# An antibody Fv against a Marinitoga DUF370 protein

The target was a DUF370 domain-containing protein from Marinitoga.

Target sequence: MAIINVTKNSFIIAERIHSIIPEKFSHFKRLKKEHRNTTSLVDLTYGKSVKSILFTDSGHMFLLAIPVNKIFEKIRRVNEQ

Starting heavy chain (HC) and light chain (LC), each numbered sequentially: VH: EVQLVESGAEVKKPGSSVKVSCKASGGTSIIYILSWVRQAPGQGLEWMGRIALRSKGTRYAQKFQGRVTITADESTSTAYMELSSLRSEDTAVYYCARHEFSEEEAFKEYWGQGTTVTVSS VL: QSALTQPASVSGSLGQSVTISCTGTSSDIGGYGLVSWYQQHPGKAPNLMIYDTFRPSGVSNRFSGSKSGNTASLTISGLQAEDEADYYCSSFSINQFQVFGGGTKLTVL

Co-folded model of the target and the binder:
């Protein structure tokens, strides 16, 4: 089971990732409003600017301070050993 | 642009197995989720399972657990779905769907044309 | 019966708006679920229209998604003849991964 780190101390299971988008495609004020009473939205920016949103097939959305290209680099390395 | 081409229609007897293929062309992404979804005549969509390409991780709907196997061959850009112990209620159109990760476009998802599988005696 | 409940049919007149509902549980929609919407014309494969509240590239801004509690909604404004199709909601949840609603036939009058 491959994992990728999205912060110093936070990891995501690579096979659970369904979609990743840059923040420029998000209306994330609306996103926060739509999800204000759910546990599906997880903010992992620790106060930094949101750069990407990662969606999992567990029904979660993760706000990340890592740009999409860096996340793709991490995913690509999963099977390059 | 990715195109998904599925194998041809099949007529099967009850108790046999079917293996449907889904070949991708035109894509440059090596990271995607490939799902199988079926639709019986006059009925809705039914998710069967998926394979995550990089990890080869599979997940199956509970209804099909033990009867369905999803595999992928990266060298031929082809995924497969095999359904065993066929019954008449397995008569359906079987779609493959590929959700690609993209740095440039949100939510790229491609669907095959569908494979008709008919189970009759 | 599917885990996500949709009306069997809805109708609307050209140029009007219509809303299609999708109701599930807190694990499917209200608490954890991400809801997608698919359009399917007769004889064709489904097409992803809405992923949660996001619209894929190339999808008209006449289509929008929302959710409140255990109900997700697809709203189609400025109805056009080509909008006549079957529409399916789908959710991602930890226990079932992906499930589809039963589908809604939209008729444009």

All structures and binding outcomes here were predicted by a model, and experiments might show something different.

## The heavy-chain loops and their neighbours

The first variant carried HC G57D, at a CDR-H2 glycine that grazed target E15. (Residues without an HC or LC label belong to the target.) Predicted affinity decreased, so the starting design remained the template, the best design so far. The aspartate could not be placed reliably, though repulsion from E15 in the starting pose was one possible cause.

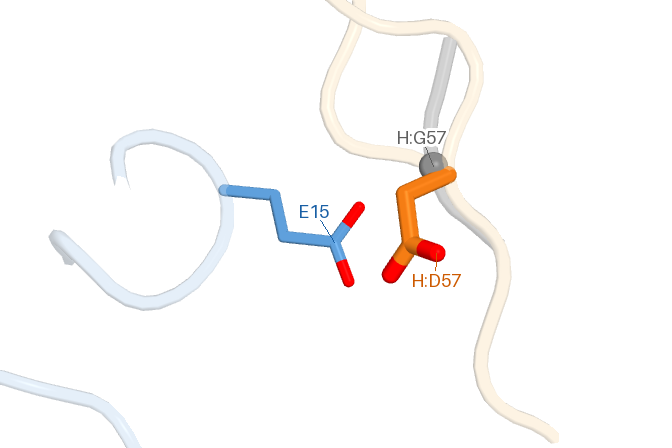
HC G57D is overlaid on the template's pose near target E15, with the old residue gray, the new one orange and the target blue. Throughout, dashed lines are the polar contacts of just the one model drawn; the text follows the consensus of the predictions, so the two can differ.

The next variant combined HC F101E, LC F54Q and LC S93E. HC F101 had rested against H18, S19 and F72, LC F54 had lain on I21 and F25, and LC S93 had skimmed D57. The modelled interaction became much weaker, and no dependable pose emerged. Placing carboxylates beside hydrophobic F72 and acidic D57 may have been costly, but the three effects could not be separated.

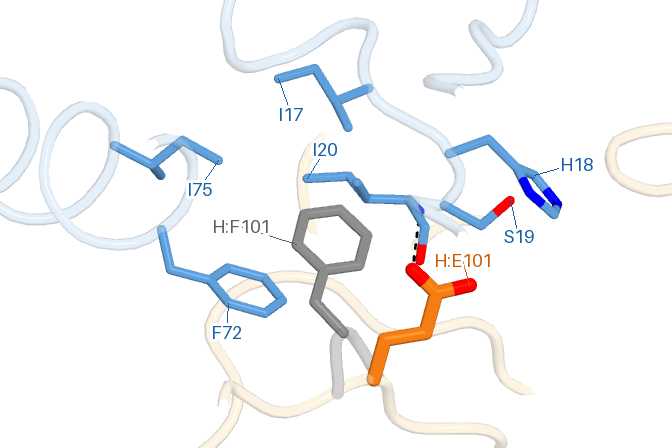
HC F101E is shown with target H18, S19 and F72.

HC F101L and LC F54N replaced the same two rings, joined by LC G31R at a glycine that lightly touched T38 and S40. This variant was predicted to bind worse than the template. Its pose was uncertain, leaving no contacts to show which substitution was responsible.

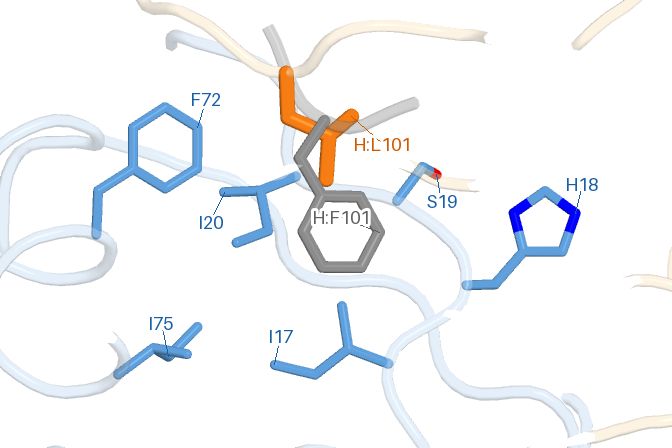
HC F101L is shown near target H18, S19 and F72.

HC I30V removed a single carbon from a CDR-H1 side chain that only just reached R76. Predicted affinity decreased sharply. The complex could not be modelled with confidence, and the marginal original contact did not explain so large a loss.

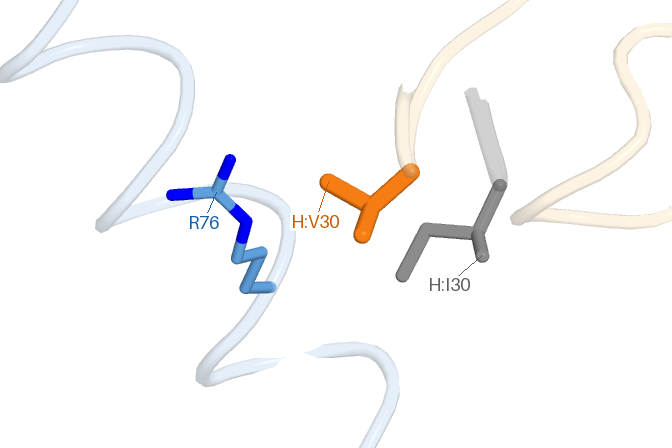
HC I30V is shown beside target R76.

Within CDR-H3, HC H99L, HC E105T and HC A106Y came together. The histidine had leaned on H18 and hydrogen-bonded to S19, while the alanine had sat against F25 and the glutamate had brushed it. The variant was predicted to bind far worse, leaving the starting template in place. No reliable structure resulted, so a lost hydrogen bond and crowding by the tyrosine remained only possibilities.

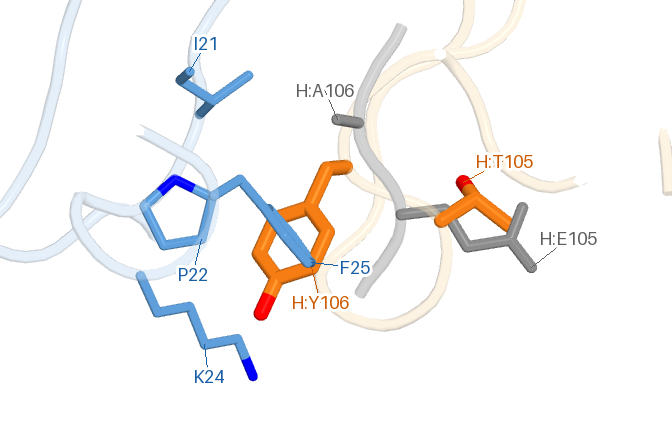
HC A106Y and HC E105T are overlaid on the template's pose near target I21, P22, K24 and F25.

## Around target H18, F25 and D57

HC F101L returned, now with HC E105Y and LC F97W. HC F101 had covered H18, S19 and F72, whereas HC E105 had made only glancing contact with F25, and LC F97 with R16 and D57. Predicted affinity increased, and all three substitutions entered the template.

The pose shifted. HC L101 settled against I17 and F72, LC W97 lay against H18 and D57, and HC Y105 had no consistent partner. HC R54 gained a hydrogen bond to the V78 backbone and contact with N79, HC S55 bonded to E15, and HC A106 left F25. The larger indole plausibly filled space that phenylalanine had left open, although no substitution could be credited alone.

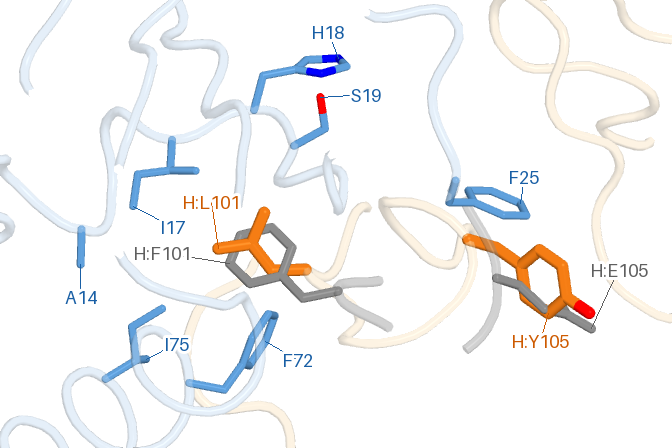
HC F101L and HC E105Y are shown with target I17, F25 and F72.

On this template, HC G57D was combined with LC F54N and LC N95D. Of the old residues, only LC F54 had steadily touched the target, at I21, F25 and S26. Predicted affinity was essentially unchanged, and the template was kept. LC N54 still met F25, and neither aspartate found a partner. In this pose, the LC 54 ring seemed dispensable and HC 57 seemed tolerant of charge.

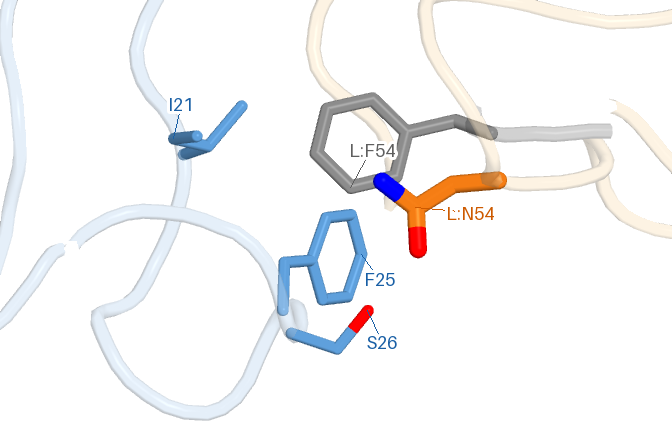
LC F54N is shown with target I21, F25 and S26.

Another variant carried HC R59Y, HC F107T and LC G31Q. HC R59 had formed a salt bridge with target D57, despite lying near positively charged R16. HC F107 had rested on H18, and LC G31 had grazed H35. The modelled interaction weakened greatly, with no trustworthy pose. Removing both a charge pair and an aromatic contact was a likely, though unresolved, cause.

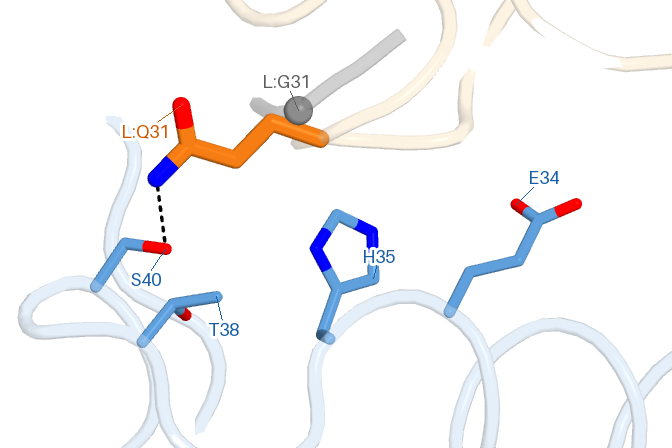
LC G31Q is shown near target E34, H35, T38 and S40.

LC I94V shortened a CDR-L3 residue at the fringe of D57, S58 and G59. The variant was predicted to bind about as well as the template and was not carried forward. Valine still brushed S58, suggesting that the extra carbon had contributed little.

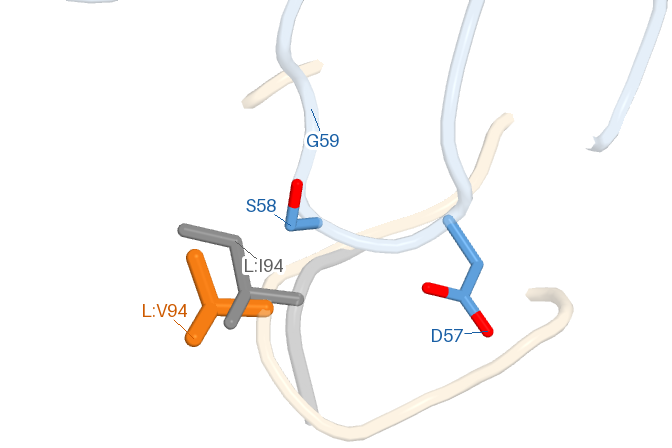
LC I94V is shown beside target D57, S58 and G59.

## The CDR1 loops and the target's F55–M61 segment

HC I33Y, HC S102T and LC G31R each replaced a residue in faint contact: HC I33 with E15, HC S102 with I20 and F72, and LC G31 with H35. The modelled interaction grew stronger, and this variant became the template.

HC Y33 lay against E15 and hydrogen-bonded to the backbones of A14 and I17. LC R31 reached S40 and G59, bonding to the G59 backbone and, through its own backbone, to H35. HC T102 merely skimmed V68 and F72. Elsewhere, LC Y32 gained bonds to the T56 and G59 backbones, and HC R50 exchanged its D57 salt bridge for a bond to the E15 backbone. HC R54 lost its V78 bond, and HC H99 its packing against H18.

Longer side chains able to reach backbone polar groups probably helped. However, LC G31R had also appeared in a variant predicted to bind worse, so its presence did not guarantee a gain.

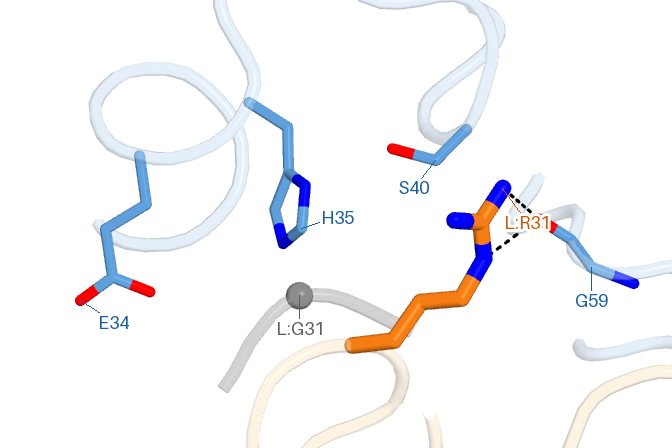
LC G31R is shown with target E34, H35, S40 and G59.

LC F92L changed a ring that had contacted H18, F55 and D57. Predicted affinity increased, and the leucine joined the template. It kept H18 and D57 but gave up F55, while LC Y32 gained packing against F55 and T56, and LC I94 against G59. This substitution stood alone and so earned the credit, perhaps because a smaller side chain let its neighbours settle closer.

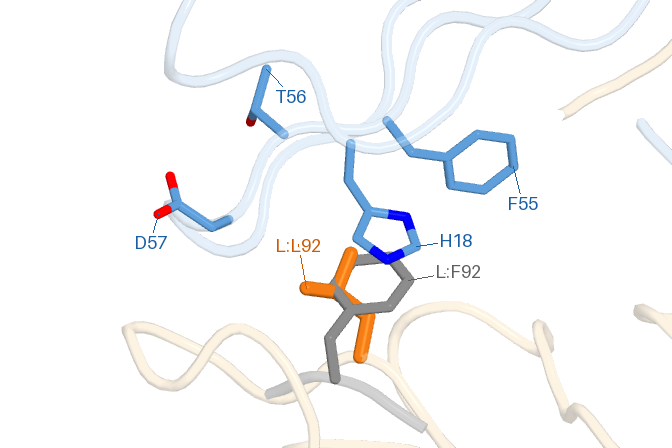
LC F92L is shown with target H18, F55, T56 and D57.

HC I31L, LC Y32F and LC L92Q followed. HC I31 had touched I75, and LC L92 had touched H18 and D57. LC Y32 had nestled among F55, T56, G59 and M61, bonding to the T56 and G59 backbones. The variant was predicted to bind much worse and was set aside.

Lacking the hydroxyl, LC F32 only grazed H35. LC R31 lost its S40 contact and G59 bond, and LC I94 left G59. HC L31 moved to I17, LC Q92 kept H18 and bonded to the T56 backbone, and salt bridges linked HC R50 to D57 and LC D52 to R30. These gains apparently could not replace the network around the tyrosine, though the hydroxyl's role was not isolated.

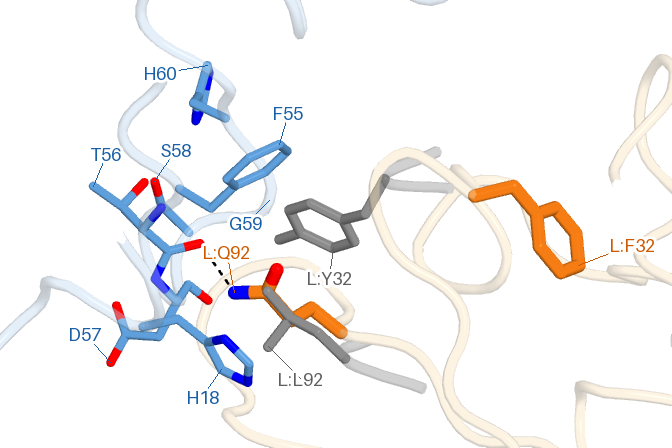
LC Y32F and LC L92Q are shown with target H18 and the F55–H60 stretch.

## From the target's C-terminal helix to E15 and H18

HC I30V was tried again, now that the isoleucine lay against F72, I75 and R76. Predicted affinity held about level, and the template kept isoleucine. Valine retained R76 and made a hydrogen bond from its backbone to N79, possibly offsetting the lost packing. The same substitution had been very costly in the starting design, so its effect depended on the template.

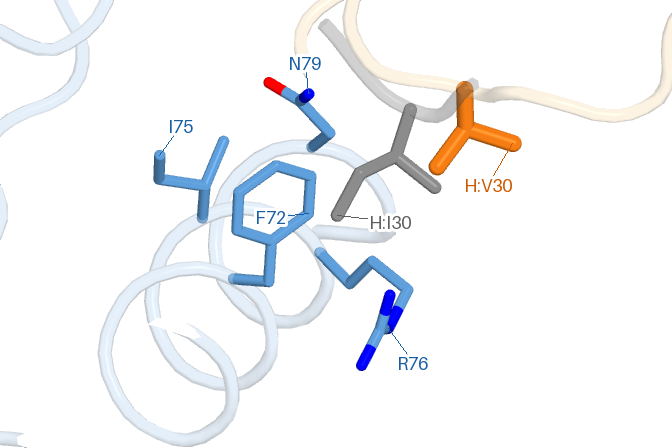
HC I30V is shown with target F72, I75, R76 and N79.

HC S29M, HC R50L and LC F54M were then combined. HC S29 had brushed F72, HC R50 had bonded to the E15 backbone, and LC F54 no longer had a stable contact. The modelled interaction became far weaker. LC M54 reached F25 and LC R31 gained a bond to S40, but neither new HC residue engaged the target. HC I30 also lost F72 and R76, and HC Y33 lost its packing on E15, suggesting that the heavy chain's hold had loosened.

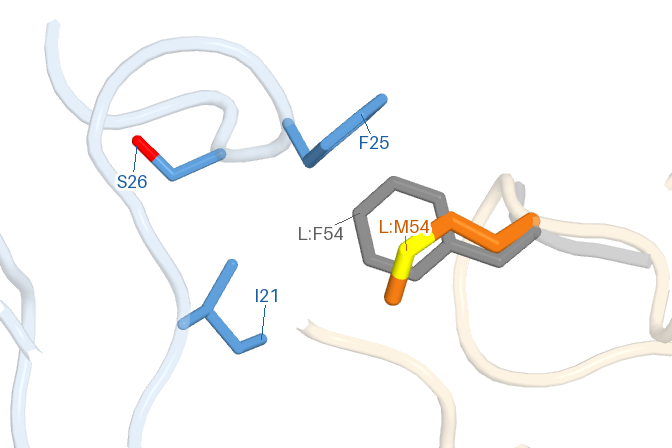
LC F54M is shown near target I21, F25 and S26.

The same template received HC H99L, HC E104D and LC Y32L. HC H99 had bonded to the H18 backbone, HC E104 had skimmed P22 and F25, and LC Y32 had packed and hydrogen-bonded within the F55–M61 segment. Predicted affinity decreased steeply, and the pose could not be established. Leucine side chains cannot form hydrogen bonds, so either leucine might have contributed.

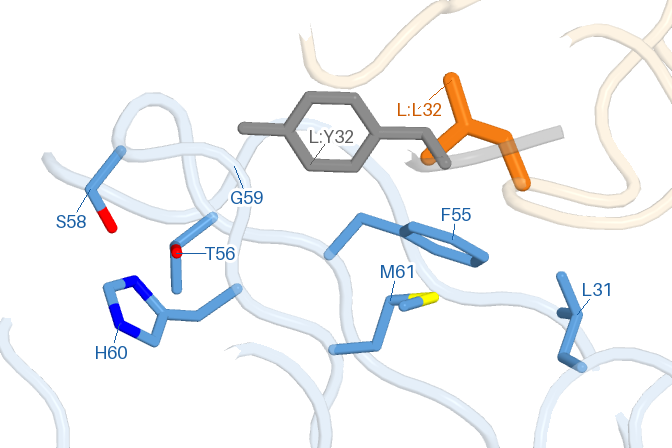
LC Y32L is shown with target F55, T56, G59 and M61.

## The interface as a whole

The best design carried HC I33Y, HC F101L, HC S102T, HC E105Y, LC G31R, LC F92L and LC F97W. It was predicted to bind far better than the start, with a confidently modelled interface.

Final sequences: VH: EVQLVESGAEVKKPGSSVKVSCKASGGTSIIYYLSWVRQAPGQGLEWMGRIALRSKGTRYAQKFQGRVTITADESTSTAYMELSSLRSEDTAVYYCARHELTEEYAFKEYWGQGTTVTVSS VL: QSALTQPASVSGSLGQSVTISCTGTSSDIGRYGLVSWYQQHPGKAPNLMIYDTFRPSGVSNRFSGSKSGNTASLTISGLQAEDEADYYCSSLSINQWQVFGGGTKLTVL

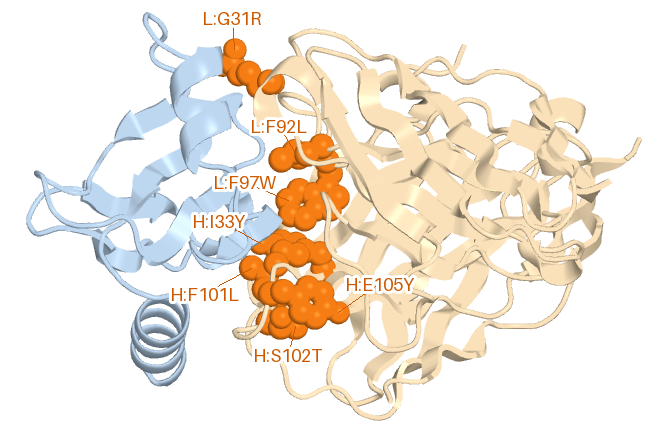
The final complex is shown with the target pale blue, the binder pale orange and the substituted side chains as orange spheres.

The predictions favored side chains that hydrogen-bonded to the target's backbone: HC Y33, HC R50 and HC H99 along A14–H18, and LC R31 and LC Y32 around T56–G59. They also favored a large aromatic at LC 97 and leucine over phenylalanine at LC 92, both against H18 and D57, with HC R59 supplying a positive partner for D57. Aliphatic residues suited HC 30 and HC 31 on the F72–R76 helix, and HC 101 against I20.

Mostly on the evidence of combined substitutions, the predictions argued against removing the LC Y32 hydroxyl, putting leucine at HC 50 or HC 99, giving up the HC R59 salt bridge, or placing an acid at HC 101.